A lysine on NirD, the small subunit of nitrite reductase from Pseudomonadota, marks the site addressed here: both chains of the starting antibody Fv meet it, and a tyrosine, an arginine and several hydrophobic side chains lie nearby. Every structure and binding outcome below is computed, not measured.

Target: MDKMTNWTDICDVNDILPNSGRAALYGGEQVAIFRITRNGKDAYFAVGNYDPCSGANVMSRGIVGNIGDKTVVASPVYKQHFCLDTGECLEEGQNLKTWPVRVEGDRVLLTS

Starting design: VH: QVQLQESGPGLVKPSQTLSLTCSFSGFSLTDEVDGIGWIRQPSGKGLEWLAHILWDGGTNYNPSLKSRLTISKDTSKNQVSLKITSVTAADTAVYFCAHADEETLVLAYWGQGTLVTVSS VL: DIQMTQSTSSLSASVGDRVTITCRASQSIYFELNWYQQKPGKAVKLLIYYVSNLASGVPSRFSGSGSGTDYTLTISSLQQEDFATYFCQQDLGKSWTFGQGTKLEIK

In silico complex, binder last:
Amino acid sequence: MDKMTNWTDICDVNDILPNSGRAALYGGEQVAIFRITRNGKDAYFAVGNYDPCSGANVMSRGIVGNIGDKTVVASPVYKQHFCLDTGECLEEGQNLKTWPVRVEGDRVLLTS
Amino acid sequence: QVQLQESGPGLVKPSQTLSLTCSFSGFSLTDEVDGIGWIRQPSGKGLEWLAHILWDGGTNYNPSLKSRLTISKDTSKNQVSLKITSVTAADTAVYFCAHADEETLVLAYWGQGTLVTVSS
Amino acid sequence: DIQMTQSTSSLSASVGDRVTITCRASQSIYFELNWYQQKPGKAVKLLIYYVSNLASGVPSRFSGSGSGTDYTLTISSLQQEDFATYFCQQDLGKSWTFGQGTKLEIK
């Protein structure tokens, strides 16, 4: 045990609708937090809200879906697809930054 | 209720500039991810996308026509304009404007179209 | 630029028929595929967005499917009001393209 991870309380889990995203500020950056509901279970992912294809902070409005075994979000403007777990752009382009996400009770937490 | 209405000159002579206006209501083109596109259809033919303009002023053009097209907006008047320079008979078509809304993120609402004929 | 091909330009069918209209993209479009209906004298109407989502007010007899480069529009039981031209459209990226259209005619 070499370091204590500092987790920041961001929001309630119910502030994010199932299979959708919500923007939040963390460390001076806009972060889009996605709640993915499959088979009654939730998983949470955090990516940059800045859409590198449109130049606007709109990724939280993106369309969630699946391509193969990857869970993705599509840019709401130009529809480029980003892996929610890695930030990888499936169309040859800039990737999104990602943040670790954890849920404790009904609170969504981020760390760097 | 979203509504769009195209207006244009009806008849334009070759080599002139075609100017079109889309007047709209039911949205203001200022909400994030809203947009308006222009599409045309020559008689008996398919649909061809020309350009679109976004809430933040971003614009994109059909690459094959880009050098001749200019799209602009005046949000205080709820209008979007399209100009096409150096027209020829190939530009004779019905011209539509259409709204990309925040719910579907695609061209969900279309105007009725306006016919423009390019003829000497 | 991504080309969209509707291999059938016209298709004849009778009321009650099941009709399938196909659309092929020149490269993968990752489900960014929409369908539009155009009737003579009427505005162009969005039918389906993102492959399979029905637009508001569209009857459930319309459905869409597909992946990669190959997409389909299906009308499960054709009605008199469904005789129209159907266009697919891709909206991946900054340059959008339509298919050539498939005209559905009375047999």

HC and LC mark the binder's heavy and light chains, each numbered sequentially. Residues without a chain label belong to NirD.

## Round 1

What follows from LC Y to T at position 30 (CDR-L1) and LC K to I at position 94 (CDR-L3)?

Prediction: The variant ranks far lower than the start, which remains the working design. LC Y30 lay against I67, H81 and E91, and LC K94 against Y78. The variant cannot be placed reliably, so lost packing is only a possible cause.

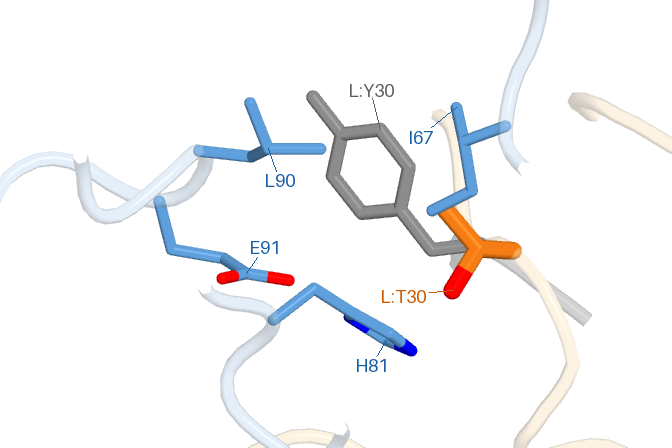
LC Y (gray) to T (orange) at position 30, overlaid on the earlier pose, with target I67, H81 and E91 in blue. Each close-up shows one of several predicted models, with close polar atoms joined by dashes; some don't hold up in repeat predictions, and the text doesn't count them.

## Round 2

What about HC V to A at position 106 (CDR-H3) with LC E to W at position 32 (CDR-L1)?

Prediction: Predicted binding is much stronger, and both mutations are kept. LC E32 touched K79 and hydrogen-bonded to H81; tryptophan covers I63, A74 and K79, plausibly suiting this hydrophobic patch better. HC V106 only grazed K79, and alanine makes no lasting contact. Elsewhere, HC D31 gains a salt bridge to R61. Neither mutation can be credited alone.

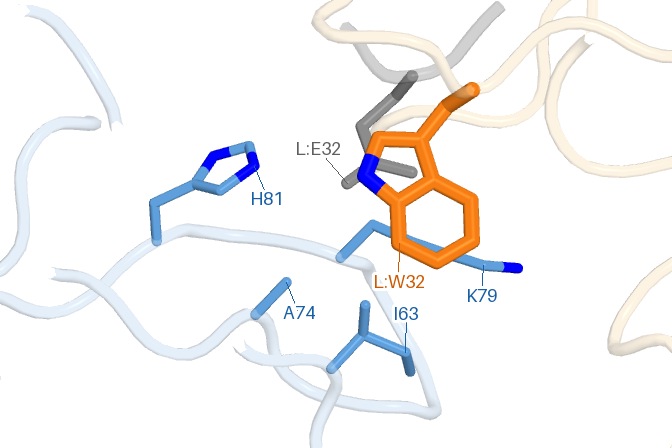
LC E to W at position 32, beside target I63, A74, K79 and H81.

## Round 3

How do HC G to K at position 58 (CDR-H2) and LC L to Y at position 92 (CDR-L3) fare?

Prediction: They rank far lower. The lysine adds a hydrogen bond to the S54 backbone, and the tyrosine extends leucine's K79 contact to E91. However, LC Y30 leaves I67 and H81, so the new contacts may displace better ones.

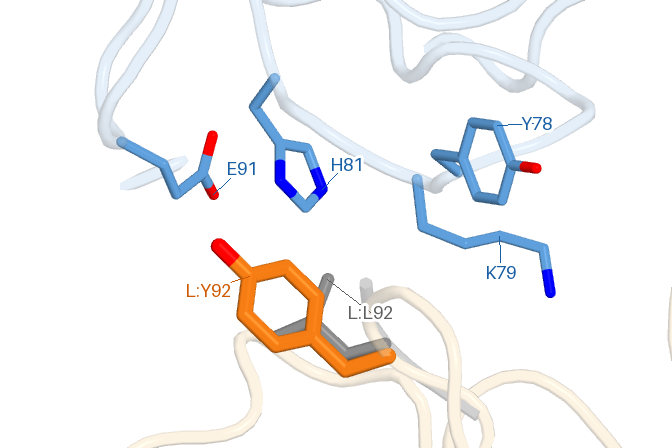
LC L to Y at position 92, near target K79 and E91.

## Round 4

What comes of LC G to M at position 93 and LC K to I at position 94?

Prediction: The pair is predicted to diminish binding sharply. Both original residues held Y78, LC G93 through a backbone-to-backbone hydrogen bond. No dependable pose emerges; the loop may need glycine's conformational freedom.

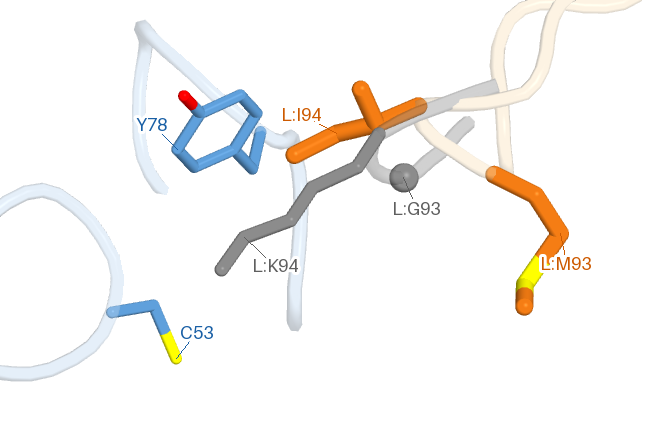
LC G to M at position 93 and K to I at position 94, overlaid on the earlier pose near target C53 and Y78.

## Round 5

And HC L to Y at position 105 (CDR-H3) with LC G to V at position 93?

Prediction: Predicted binding is far weaker, and the pose is uncertain. HC L105 nestled among I63, P76 and K79, where tyrosine may be too bulky. Valine could also disturb the backbone bond to Y78.

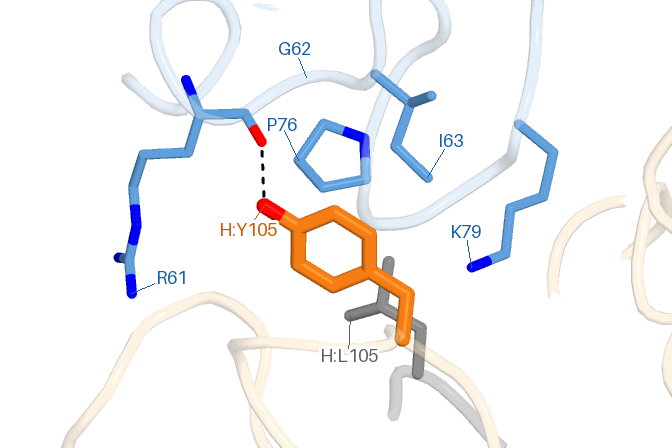
HC L to Y at position 105, among target I63, P76 and K79.

## Round 6

What happens with HC D to L at position 56 (CDR-H2) and LC D to S at position 91 (CDR-L3)?

Prediction: This variant ranks far lower and has no reliable placement. HC D56 merely brushed S54, whereas LC D91 formed a salt bridge with K79. Losing that charge pair is a plausible cause, though it is not isolated.

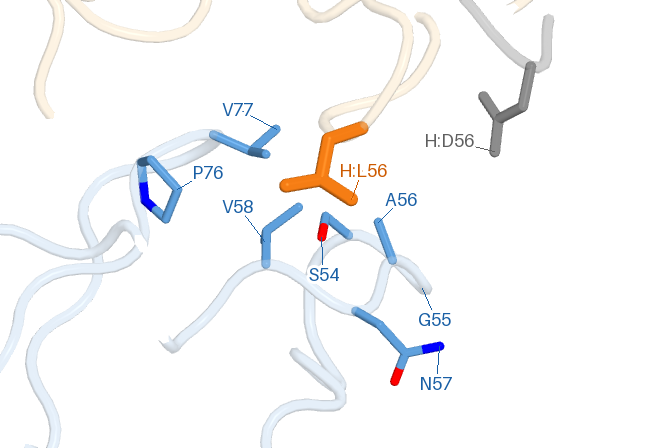
HC D to L at position 56, overlaid on the earlier pose near target S54 and A56.

## Round 7

Where do HC D to Y at position 31 (CDR-H1) and LC Y to M at position 30 rank?

Prediction: They rank lower. HC position 31 loses its salt bridge to R61, as does neighbouring HC E32. The methionine touches E91 instead of I67 and H81. Either loss could matter.

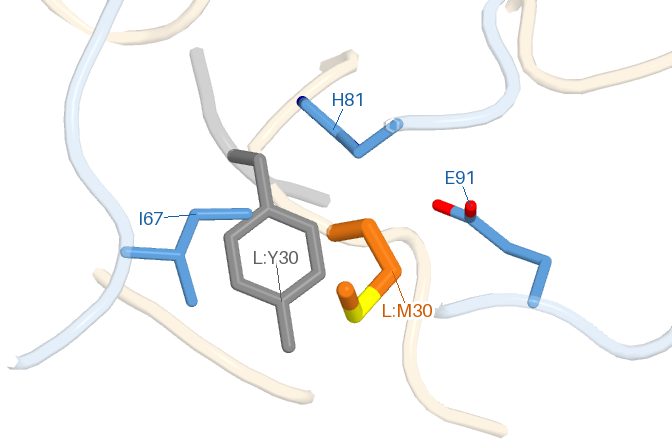
LC Y to M at position 30, with target I67, H81 and E91.

## Round 8

What does LC L to Y at position 92 do alone?

Prediction: Predicted binding is essentially unchanged, and the mutation is not kept. Tyrosine retains K79, reaches H81 and hydrogen-bonds to E91, while a backbone bond to K79 passes from HC L105 to LC D91. This implicates HC K58, alone or in combination, in round 3.

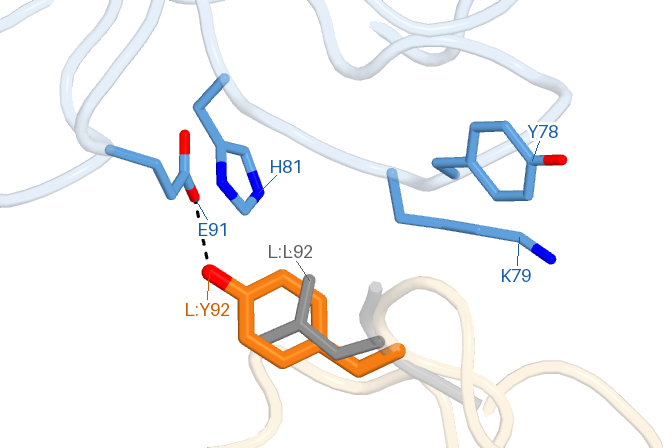
LC L to Y at position 92, beside target K79, H81 and E91.

## Round 9

What results from HC E to T at position 102 (CDR-H3) and LC W to F at position 32?

Prediction: Binding is predicted to be much weaker. Threonine gives up the salt bridge to R61. Phenylalanine keeps I63, A74 and K79 and adds H81, though its smaller ring may fill the patch less well. The contacts cannot apportion the loss.

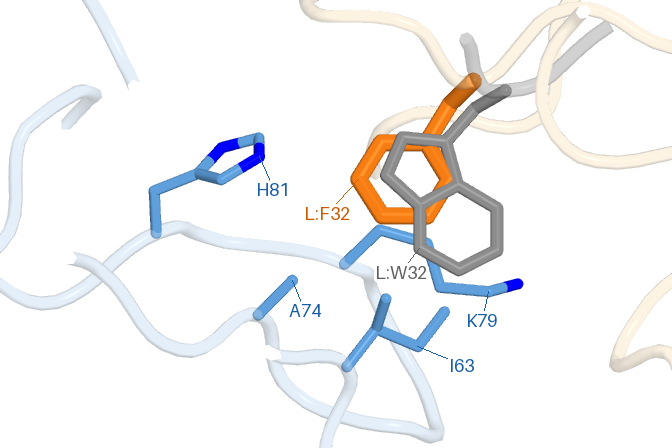
LC W to F at position 32, against target I63, A74, K79 and H81.

## Round 10

How about HC N to W at position 60 (CDR-H2) with LC Y to S at position 30?

Prediction: The combination ranks far lower. Tryptophan rests on V77 and Y78 but lacks asparagine's hydrogen bond to Y78. Serine bonds to E91 but leaves I67 and H81. Together these appear to be poor trades.

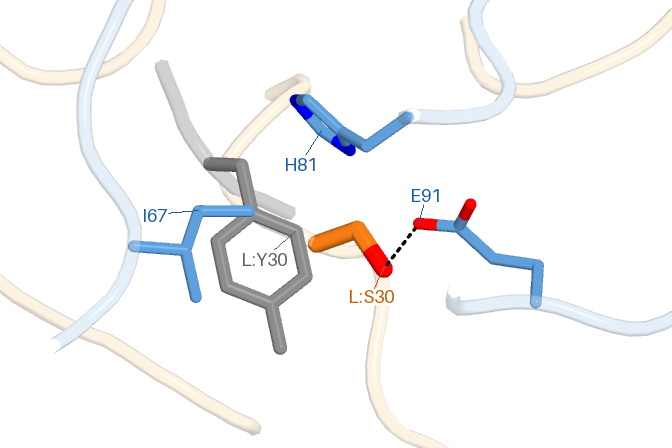
LC Y to S at position 30, near target I67, H81 and E91.

## Round 11

What follows from HC V to L at position 33 (CDR-H1) and HC D to N at position 56?

Prediction: They are predicted to boost binding, and both join the working design. The longer leucine adds V58 to valine's contacts with R61 and P76, while asparagine only skims S54 and A56. HC W55 settles onto A56, V58 and V77. Better hydrophobic packing may outweigh the loss of HC D31's salt bridge.

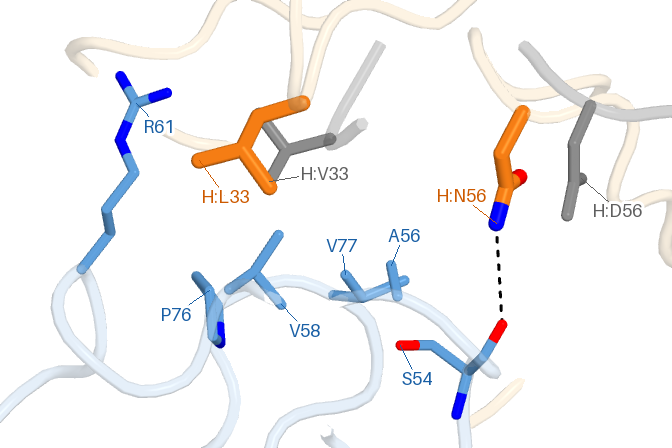
HC V to L at position 33 and D to N at position 56, with target S54, V58, R61 and P76.

## Round 12

What is the effect of HC E to P at position 102?

Prediction: The ranking hardly moves, and glutamate stays. Proline forfeits the salt bridge to R61, which therefore seems dispensable here. That casts suspicion on the phenylalanine in round 9, although the background and replacement differ.

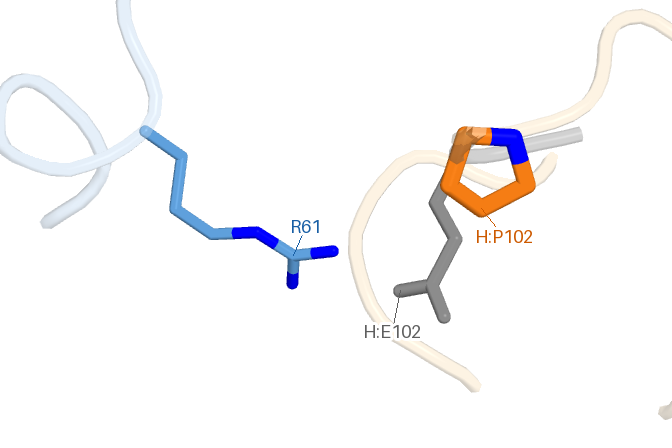
HC E to P at position 102, beside target R61.

## Round 13

How does HC N to D at position 60 fare?

Prediction: It ranks about level and is not adopted. The similarly shaped aspartate preserves the hydrogen bond to Y78 and lies against it, suggesting that the added charge is tolerated.

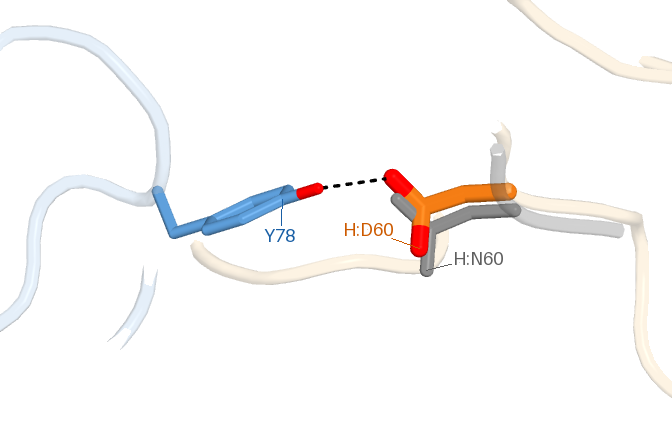
HC N to D at position 60, beside target Y78.

## Round 14

What does LC L to Y at position 92 do in the present working design?

Prediction: Predicted binding is stronger, and tyrosine is carried forward. Where leucine touched only K79, the ring also meets H81 and hydrogen-bonds to E91. Round 8 showed similar contacts without a gain, so the benefit seems to depend on the round 11 mutations, for reasons the contacts leave unclear.

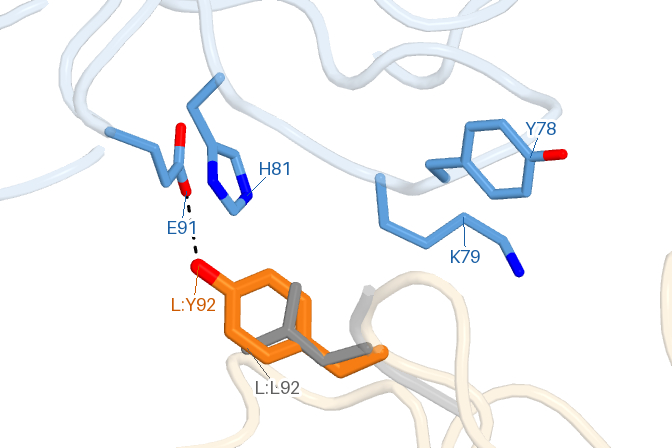
LC L to Y at position 92, with target K79, H81 and E91.

## Round 15

What about HC E to D at position 32 (CDR-H1) with HC N to Y at position 60?

Prediction: They are predicted to diminish binding greatly. Glutamate touched V58 and paired with R61, which the shorter aspartate scarcely reaches. Tyrosine still touches Y78 but loses the hydrogen bond. Both polar contacts may require precise reach.

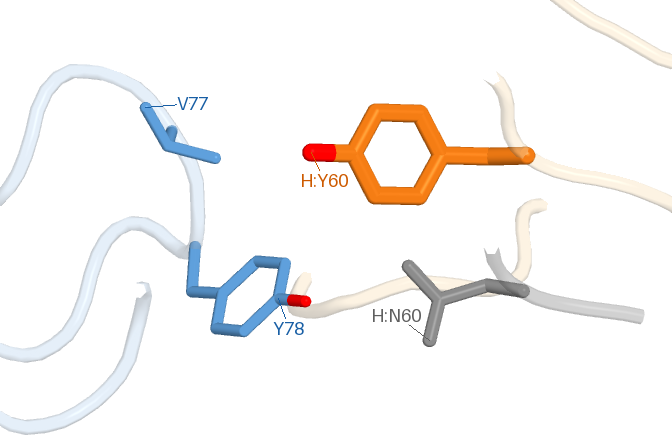
HC N to Y at position 60, near target V77 and Y78.

## Round 16

Where do HC E to I at position 32 and LC K to L at position 94 rank?

Prediction: They rank far lower, without a trustworthy pose. Isoleucine cannot form glutamate's salt bridge with R61, and branched leucine may fit Y78 less well than lysine's flexible chain.

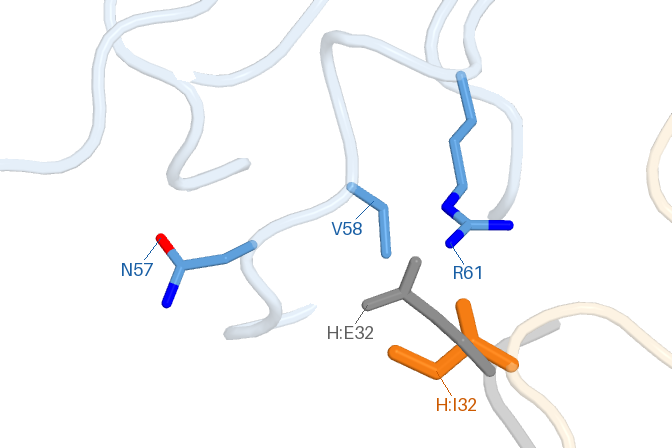
HC E to I at position 32, with target N57, V58 and R61.

## Round 17

What comes of LC Y to W at position 30?

Prediction: Predicted binding is weaker. Both rings contact I67 and H81, so the contacts do not explain the drop; tyrosine's shape may simply fit better.

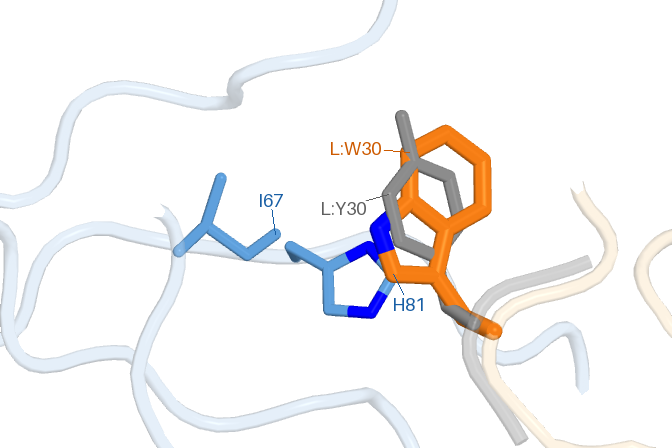
LC Y to W at position 30, against target I67 and H81.

## What NirD wants from a binder

The best design is that of round 14, which ranks far higher than the start and has a confidently modelled interface. It carries HC L33, HC N56, HC A106, LC W32 and LC Y92.

Final design: VH: QVQLQESGPGLVKPSQTLSLTCSFSGFSLTDELDGIGWIRQPSGKGLEWLAHILWNGGTNYNPSLKSRLTISKDTSKNQVSLKITSVTAADTAVYFCAHADEETLALAYWGQGTLVTVSS VL: DIQMTQSTSSLSASVGDRVTITCRASQSIYFWLNWYQQKPGKAVKLLIYYVSNLASGVPSRFSGSGSGTDYTLTISSLQQEDFATYFCQQDYGKSWTFGQGTKLEIK

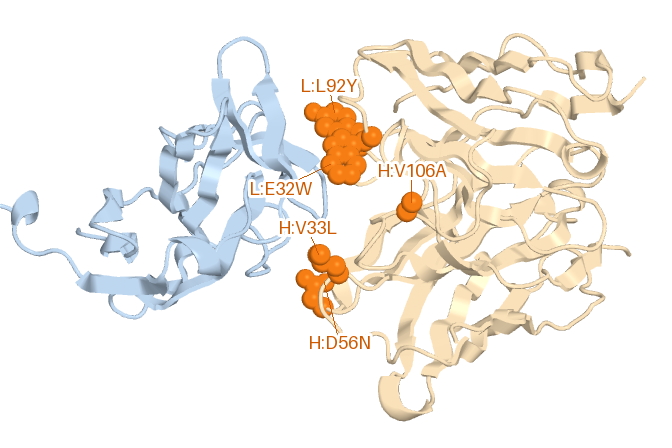
The final complex, with NirD pale blue, the binder pale orange and side chains that differ from the start as orange spheres.

The predictions favor surrounding K79 with an acid at LC position 91 and aromatic rings: LC W32 toward I63, and LC Y92 toward H81 and E91, the latter helping only alongside HC L33 and HC N56. Over I67 and H81, they prefer LC Y30 even to tryptophan.

At Y78, they favor LC G93 for its backbone hydrogen bond, LC K94 for packing, and a small hydrogen-bonding residue, N or D, at HC position 60. HC L33, HC W55 and HC L105 cover the hydrophobic surface of A56, V58, P76 and V77. HC E32 pairs with R61, while the bridge from HC E102 appears optional.

The predictions discourage replacing LC Y30 or LC G93, shrinking LC W32, shortening or neutralizing HC E32, removing the charge of LC D91 or LC K94, and adding bulk at HC positions 58, 60 or 105. Most of these cautions come from paired mutations, so each position's share remains uncertain.